# A nanobody interface with 6-carboxy-5,6,7,8-tetrahydropterin synthase

The target was 6-carboxy-5,6,7,8-tetrahydropterin synthase from Planctomycetota.

Target sequence: MLVVVYQLSVKTSFSAAHALVLSGKREQVHGHDWHLTVLVEGAVLDEDGLLCDFHALESLVDRIVAPFRNADLNAAEAFSGRNPSAENVVEFIGRALVLELPAEIRLARISVTEAPGCVAHWIPDHADERIIP

Starting nanobody, numbered sequentially like the target: QVQLVESGGGLVQAGGSLRLSCAASGYTYSISIMGWYRQAPGKERELVAGIGTIFDRTYYADSVKGRFTISRDNAKNTVYLQMNSLKPEDTAVYYCAARGFSSTSPSYWGQGTQVTVSS

All structures and binding effects here are model predictions, and experiments might show something different.

## CDR2 and the target loop around L101

In the first design, T53R+R57T+R99V sharply lowered predicted binding relative to the starting nanobody. Binder R57 had hydrogen-bonded to the backbone of target V98 and L101 and rested against L101, P102 and A103, while binder T53 and R99 had only grazed the target. The variant had no reliable placement. Threonine is probably too short to replace arginine's bonds, but the other mutations may also have contributed.

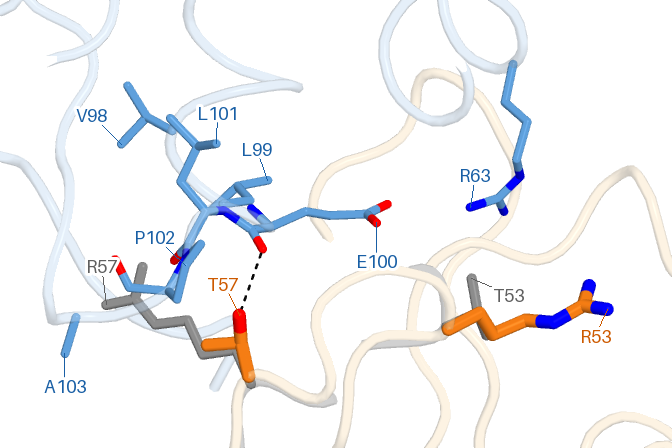
R57T and T53R near target R63 and V98 to A103, with old side chains in gray, new ones in orange and target residues in blue. In every panel, a dashed line is a polar contact in that particular model; the description keeps to bonds found in a majority of the models.

Variant R57I behaved as a weaker predicted binder. Isoleucine, whose side chain cannot form hydrogen bonds, touched only target P102. The nanobody shifted, gaining a salt bridge from its R99 to target E100 but losing framework contacts with the target's C-terminal tail and the contact of its F55 with target L60. This suggested that R57 helped hold the whole binder in register.

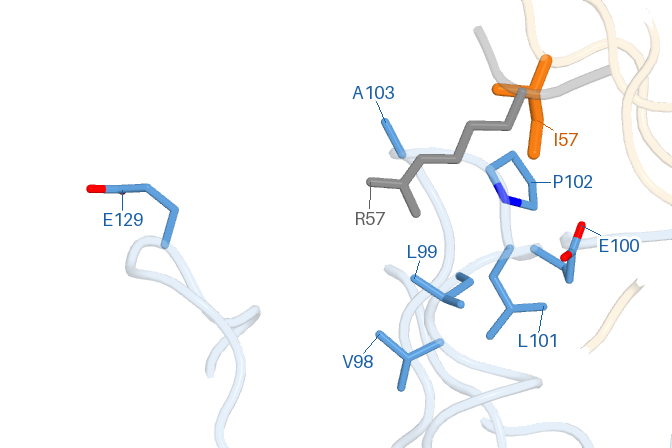
R57I beside target V98 to A103.

When I54K+R57W+F101V was modeled, the complex was strongly destabilized, and no dependable arrangement emerged. Binder I54 had lain against target A56, L60 and R63, and binder F101 against target L60, R63 and I64. The mutations put a positive charge near that arginine, shrank a hydrophobic side chain and removed binder R57. Any of these could have been costly, and the starting nanobody remained the best design so far.

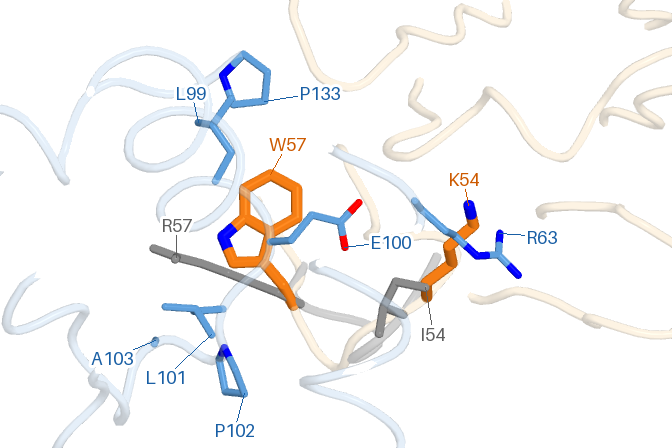
R57W and I54K, overlaid on the earlier design's pose, near target R63 and L99 to A103.

## CDR loops around target E100

The predicted binding outcome for I54V+D56G+F101Y was a gain. In CDR3, tyrosine kept phenylalanine's contacts with target L60, R63 and I64 and added packing and a hydrogen bond to E100. Its hydroxyl plausibly suited this spot, where a hydrophobic surface meets a carboxylate. Binder V54 retained isoleucine's contacts, position 56 had no lasting contact before or after, and binder S102 left target F92. The credit could not be divided, and all three mutations were carried forward.

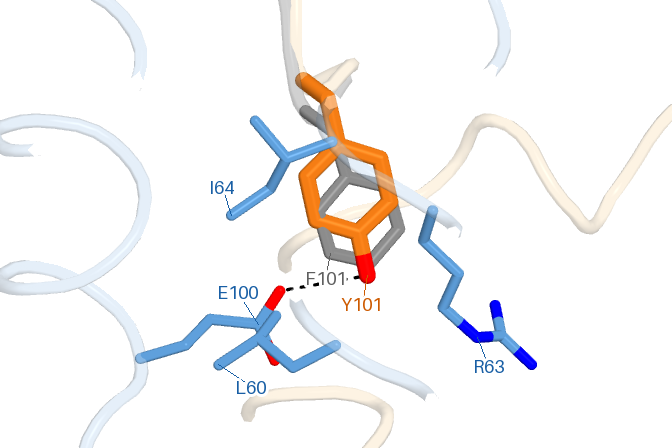
F101Y among target L60, R63, I64 and E100.

Next came T53S, which helped predicted binding and joined the best design so far. Serine and threonine made the same backbone hydrogen bond to target E100, while binder Y29 lost a backbone bond to target R63. The contacts did not explain the gain, though dropping a methyl group may have eased the fit of CDR2.

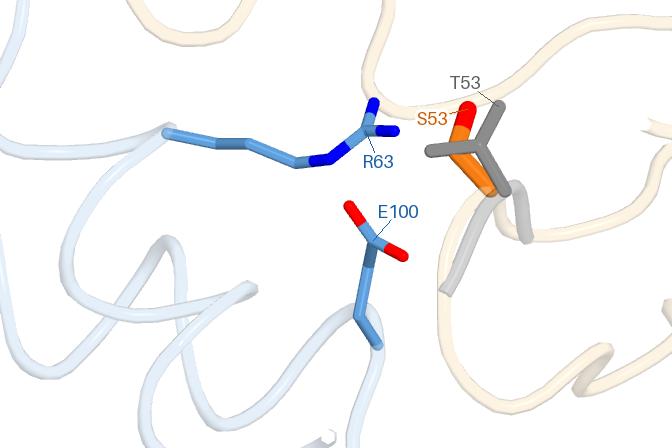
T53S near target R63 and E100.

Here S32H+S53N+V54I lowered predicted binding. In CDR1, S32 had hydrogen-bonded to target E100, whereas histidine bonded to the backbone of A96 and pressed against A96, L99 and E100. Binder positions 53 and 54 kept their backbone bonds to E100 and binder F55 added one, but binder Y101 lost its hydrogen bond to that glutamate. Larger side chains may have disturbed the hydroxyl groups around E100, although no mutation could be singled out.

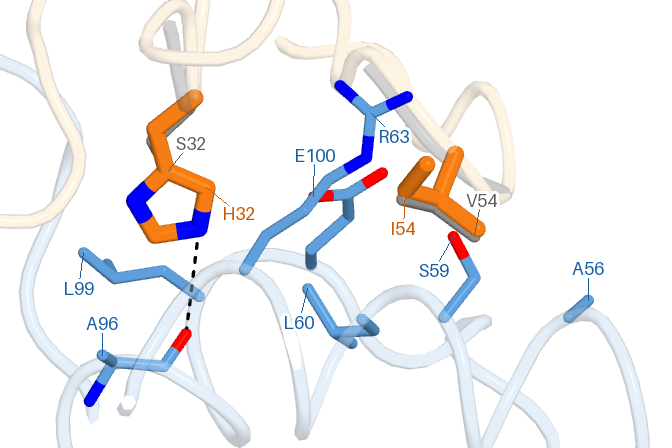
V54I and S32H near target A56, L60, R63, A96 and E100.

Variant R57F was a poorer binder in the model. The arginine's hydrogen bonds to the backbone of target V98 and L101 disappeared, and the ring lay against target R130 and I132 instead. Binder Y59 also lost its hold on target L99 and P133. As with isoleucine, a hydrophobic side chain seemed unable to replace a long donor reaching backbone carbonyls.

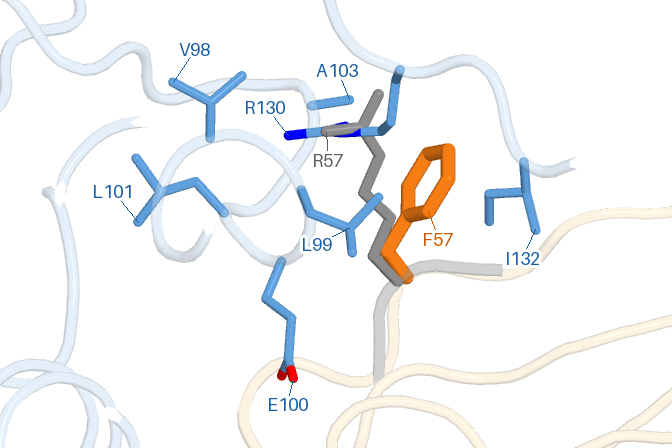
R57F with target V98, L101, R130 and I132.

When G52R was modeled, the complex was destabilized. The glycine in CDR2 had scarcely reached target E100, and arginine formed a salt bridge with it. However, binder S53 and V54 lost their backbone bonds to E100, and binder I33 parted from target L99. The charge pair apparently did not repay what its bulk displaced.

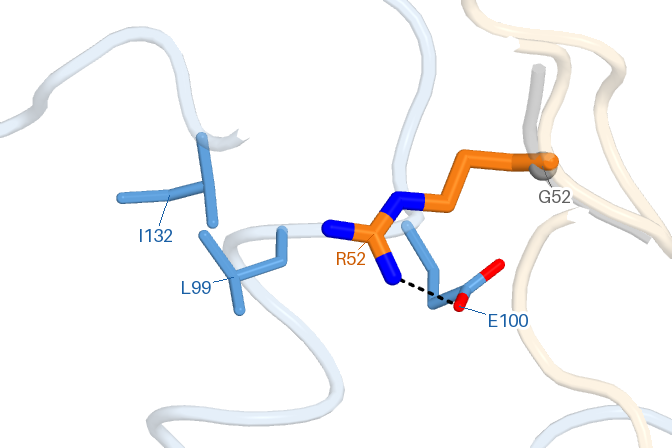
G52R near target L99, E100 and I132.

## The target's C-terminal tail and helical face

For Y59I+R99A, the predicted result against the best design so far was a loss. Binder Y59 had hydrogen-bonded to the backbone of target L99 and leaned on P133, while isoleucine met only I131. Alanine gave up binder R99's contact with target L99, and binder I33 slid from that leucine to I132. Loosening the grip on L99 was a likely cost, to which either mutation could have contributed.

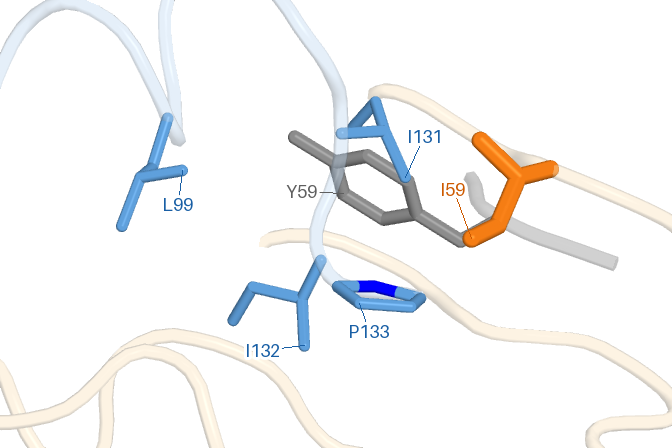
Y59I near target L99 and I131 to P133.

Consider Y101K, which badly hurt predicted binding. The binder's tyrosine had covered target L60, R63 and I64 while hydrogen-bonding to E100. With lysine, the model could not place the nanobody convincingly. Lysine could in principle pair with glutamate, but it lacks a broad ring and would bring positive charge near target R63. Since phenylalanine had also been accommodated, the ring was probably what this site needed most.

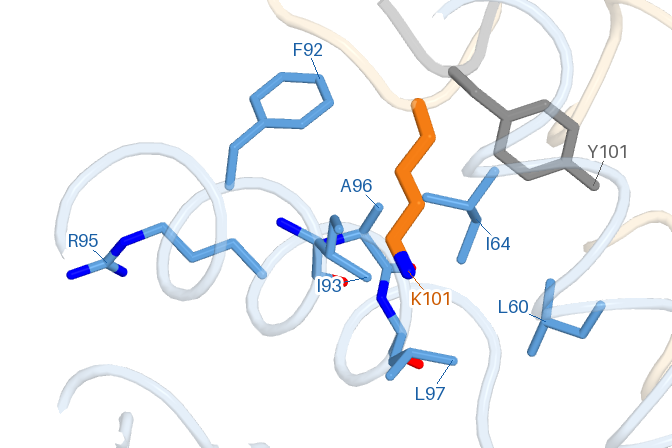
Y101K, overlaid on the earlier design's pose, near target L60, I64, F92 and A96.

Here I33V reduced predicted binding. Isoleucine in CDR1 had rested on target L99, but the shorter valine contacted I131, I132 and P133. Hydrogen bonds were lost from binder S32 to target E100, binder R57 to target V98, and binder Y59 to target L99. One methylene group thus seemed to help position several polar contacts, and new packing on the tail did not compensate.

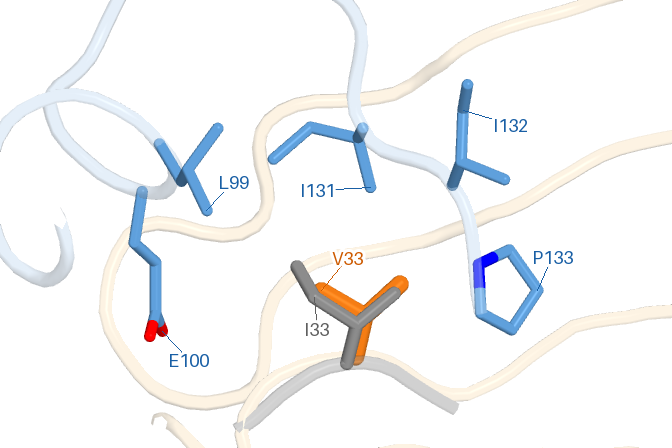
I33V with target L99, E100 and I131 to P133.

Variant G52R+Y101M+S102Y behaved as a severely compromised binder in the prediction, with no trustworthy bound structure. It repeated the arginine that had been unfavorable alone and removed the ring and hydroxyl of binder Y101. It also enlarged binder S102, which had only brushed target P67, E77, A78 and F92. The effect of that last mutation could not be separated from the others.

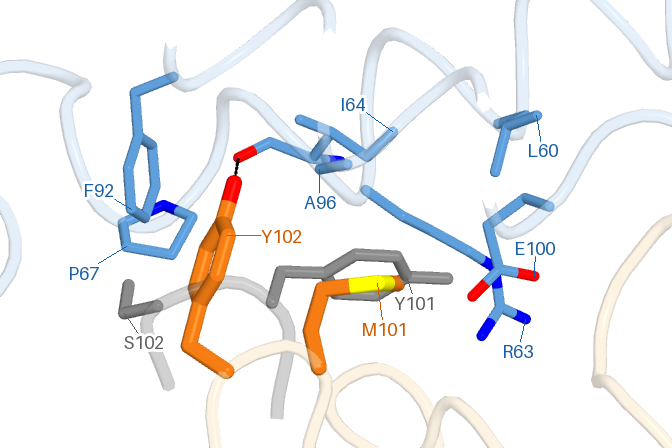
Y101M and S102Y near target L60, R63, I64, P67, F92 and E100.

## CDR loops along the target's helices

When I31L was modeled, binding was essentially unaffected. Both side chains in CDR1 made only glancing contact with target R63, so their different branching probably mattered little. A few contacts elsewhere rearranged, and the mutation was not kept.

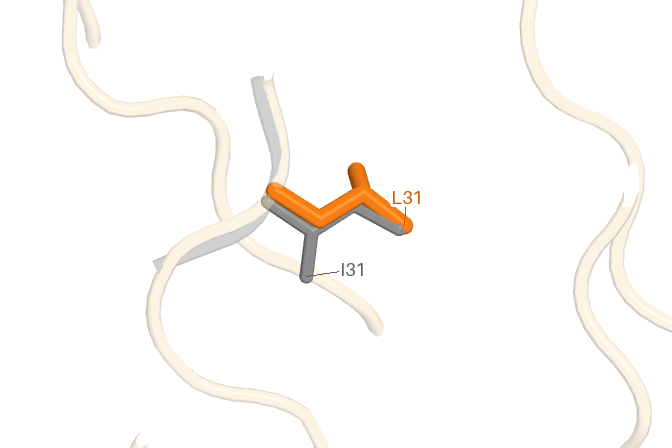
I31L, with no target residue close enough to be drawn.

The predicted outcome for T58L+T104L was a gain in binding, and both mutations entered the best design so far. In CDR3, T104 had made no persistent contact, whereas leucine settled against target F92, R95 and A96. That helical patch offers a ring, a methyl group and arginine's aliphatic stem, all suitable partners for leucine. Binder position 58 stayed clear of the target with either residue. Elsewhere, binder Y29 regained its backbone bond to target R63, and binder Y101 left target L60. L104 was the likelier contributor, but it was not tested alone.

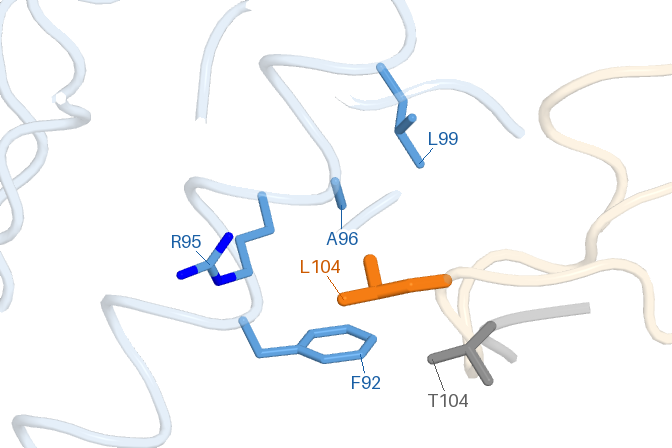
T104L with target F92, R95, A96 and L99.

Now take S32Y+F55N+S102R, which greatly weakened predicted binding and left the nanobody's position uncertain. Binder F55 had nestled among target A56, L57, L60, L101 and P102, a hydrophobic pocket ill suited to small, polar asparagine. Binder S32 had bonded to target E100 and binder S102 had touched target E77, and both became much bulkier. Emptying the pocket was a plausible cause, though crowding could also have mattered.

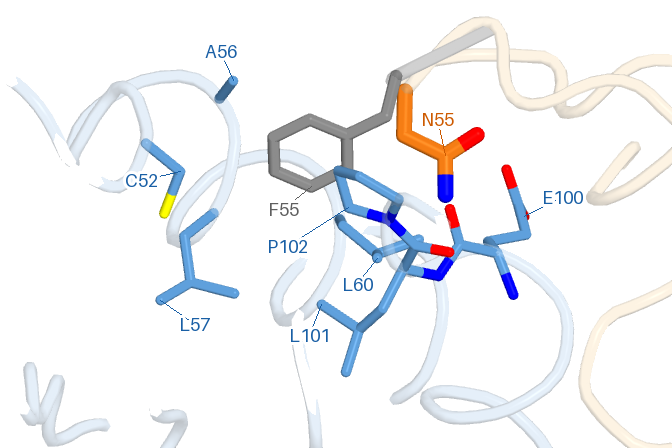
F55N, overlaid on the earlier design's pose, among target A56, L57, L60, L101 and P102.

Here P106V kept predicted binding about steady and was not adopted. Neither residue at this CDR3 position engaged the target consistently. Binder Y101 regained target L60 and binder S103 met target E77, while binder I33 and S53 lost interactions with target E100, with no clear net effect.

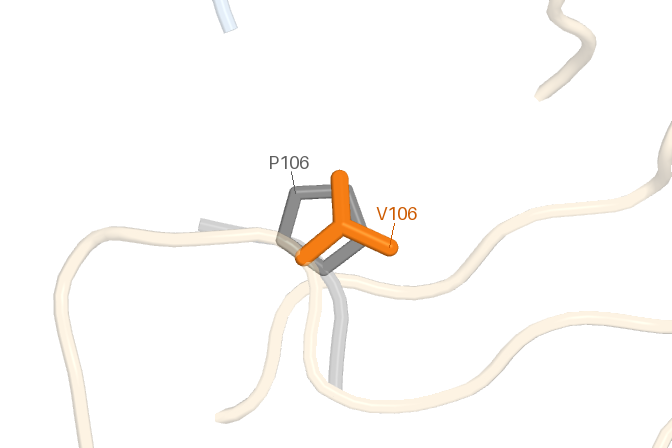
P106V, with no target residue near enough to appear.

## The whole interface

The best design overall carried T53S+I54V+D56G+T58L+F101Y+T104L. It was predicted to bind far better than the starting nanobody, with a confidently modeled interface.

Final sequence: QVQLVESGGGLVQAGGSLRLSCAASGYTYSISIMGWYRQAPGKERELVAGIGSVFGRLYYADSVKGRFTISRDNAKNTVYLQMNSLKPEDTAVYYCAARGYSSLSPSYWGQGTQVTVSS

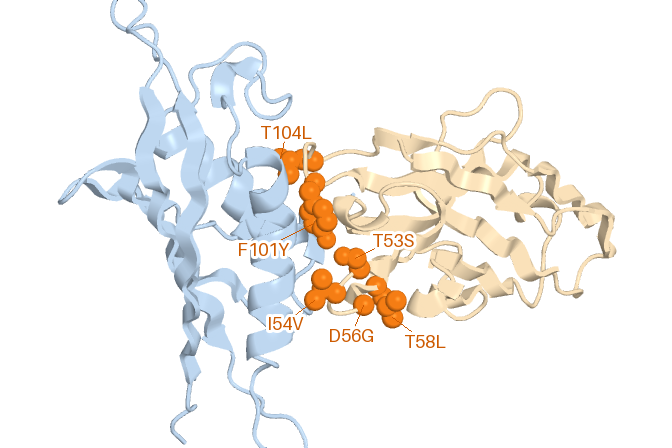
The final complex, with the target in pale blue, the binder in pale orange and side chains that differ from the start as orange spheres.

The predictions favored hydrophobic side chains along the target's helices. Binder F55 filled the pocket between target L57, L60 and P102, with binder V54 beside it. An aromatic ring at binder position 101 covered target R63 and I64, and binder L104 extended the interface to target F92, R95 and A96. Support was firmest for position 101, since the others changed only in combinations.

Around target E100, the model favored hydroxyl groups from binder S32, S53 and Y101, with glycine leaving room at binder position 52. The neighboring target backbone was best served by long hydrogen-bond donors, with binder R57 reaching V98 and L101 and binder Y59 reaching L99. Binder I33 supplied the hydrophobic reach to target L99, while binder Y37 and L47 held the terminal P133.

The predictions argued against replacing binder R57 with a hydrophobic residue, shortening I33, exchanging the Y101 ring for lysine, or forcing in a salt bridge from position 52. Binder positions 31 and 106 tolerated the hydrophobic substitutions tried but offered no predicted gain.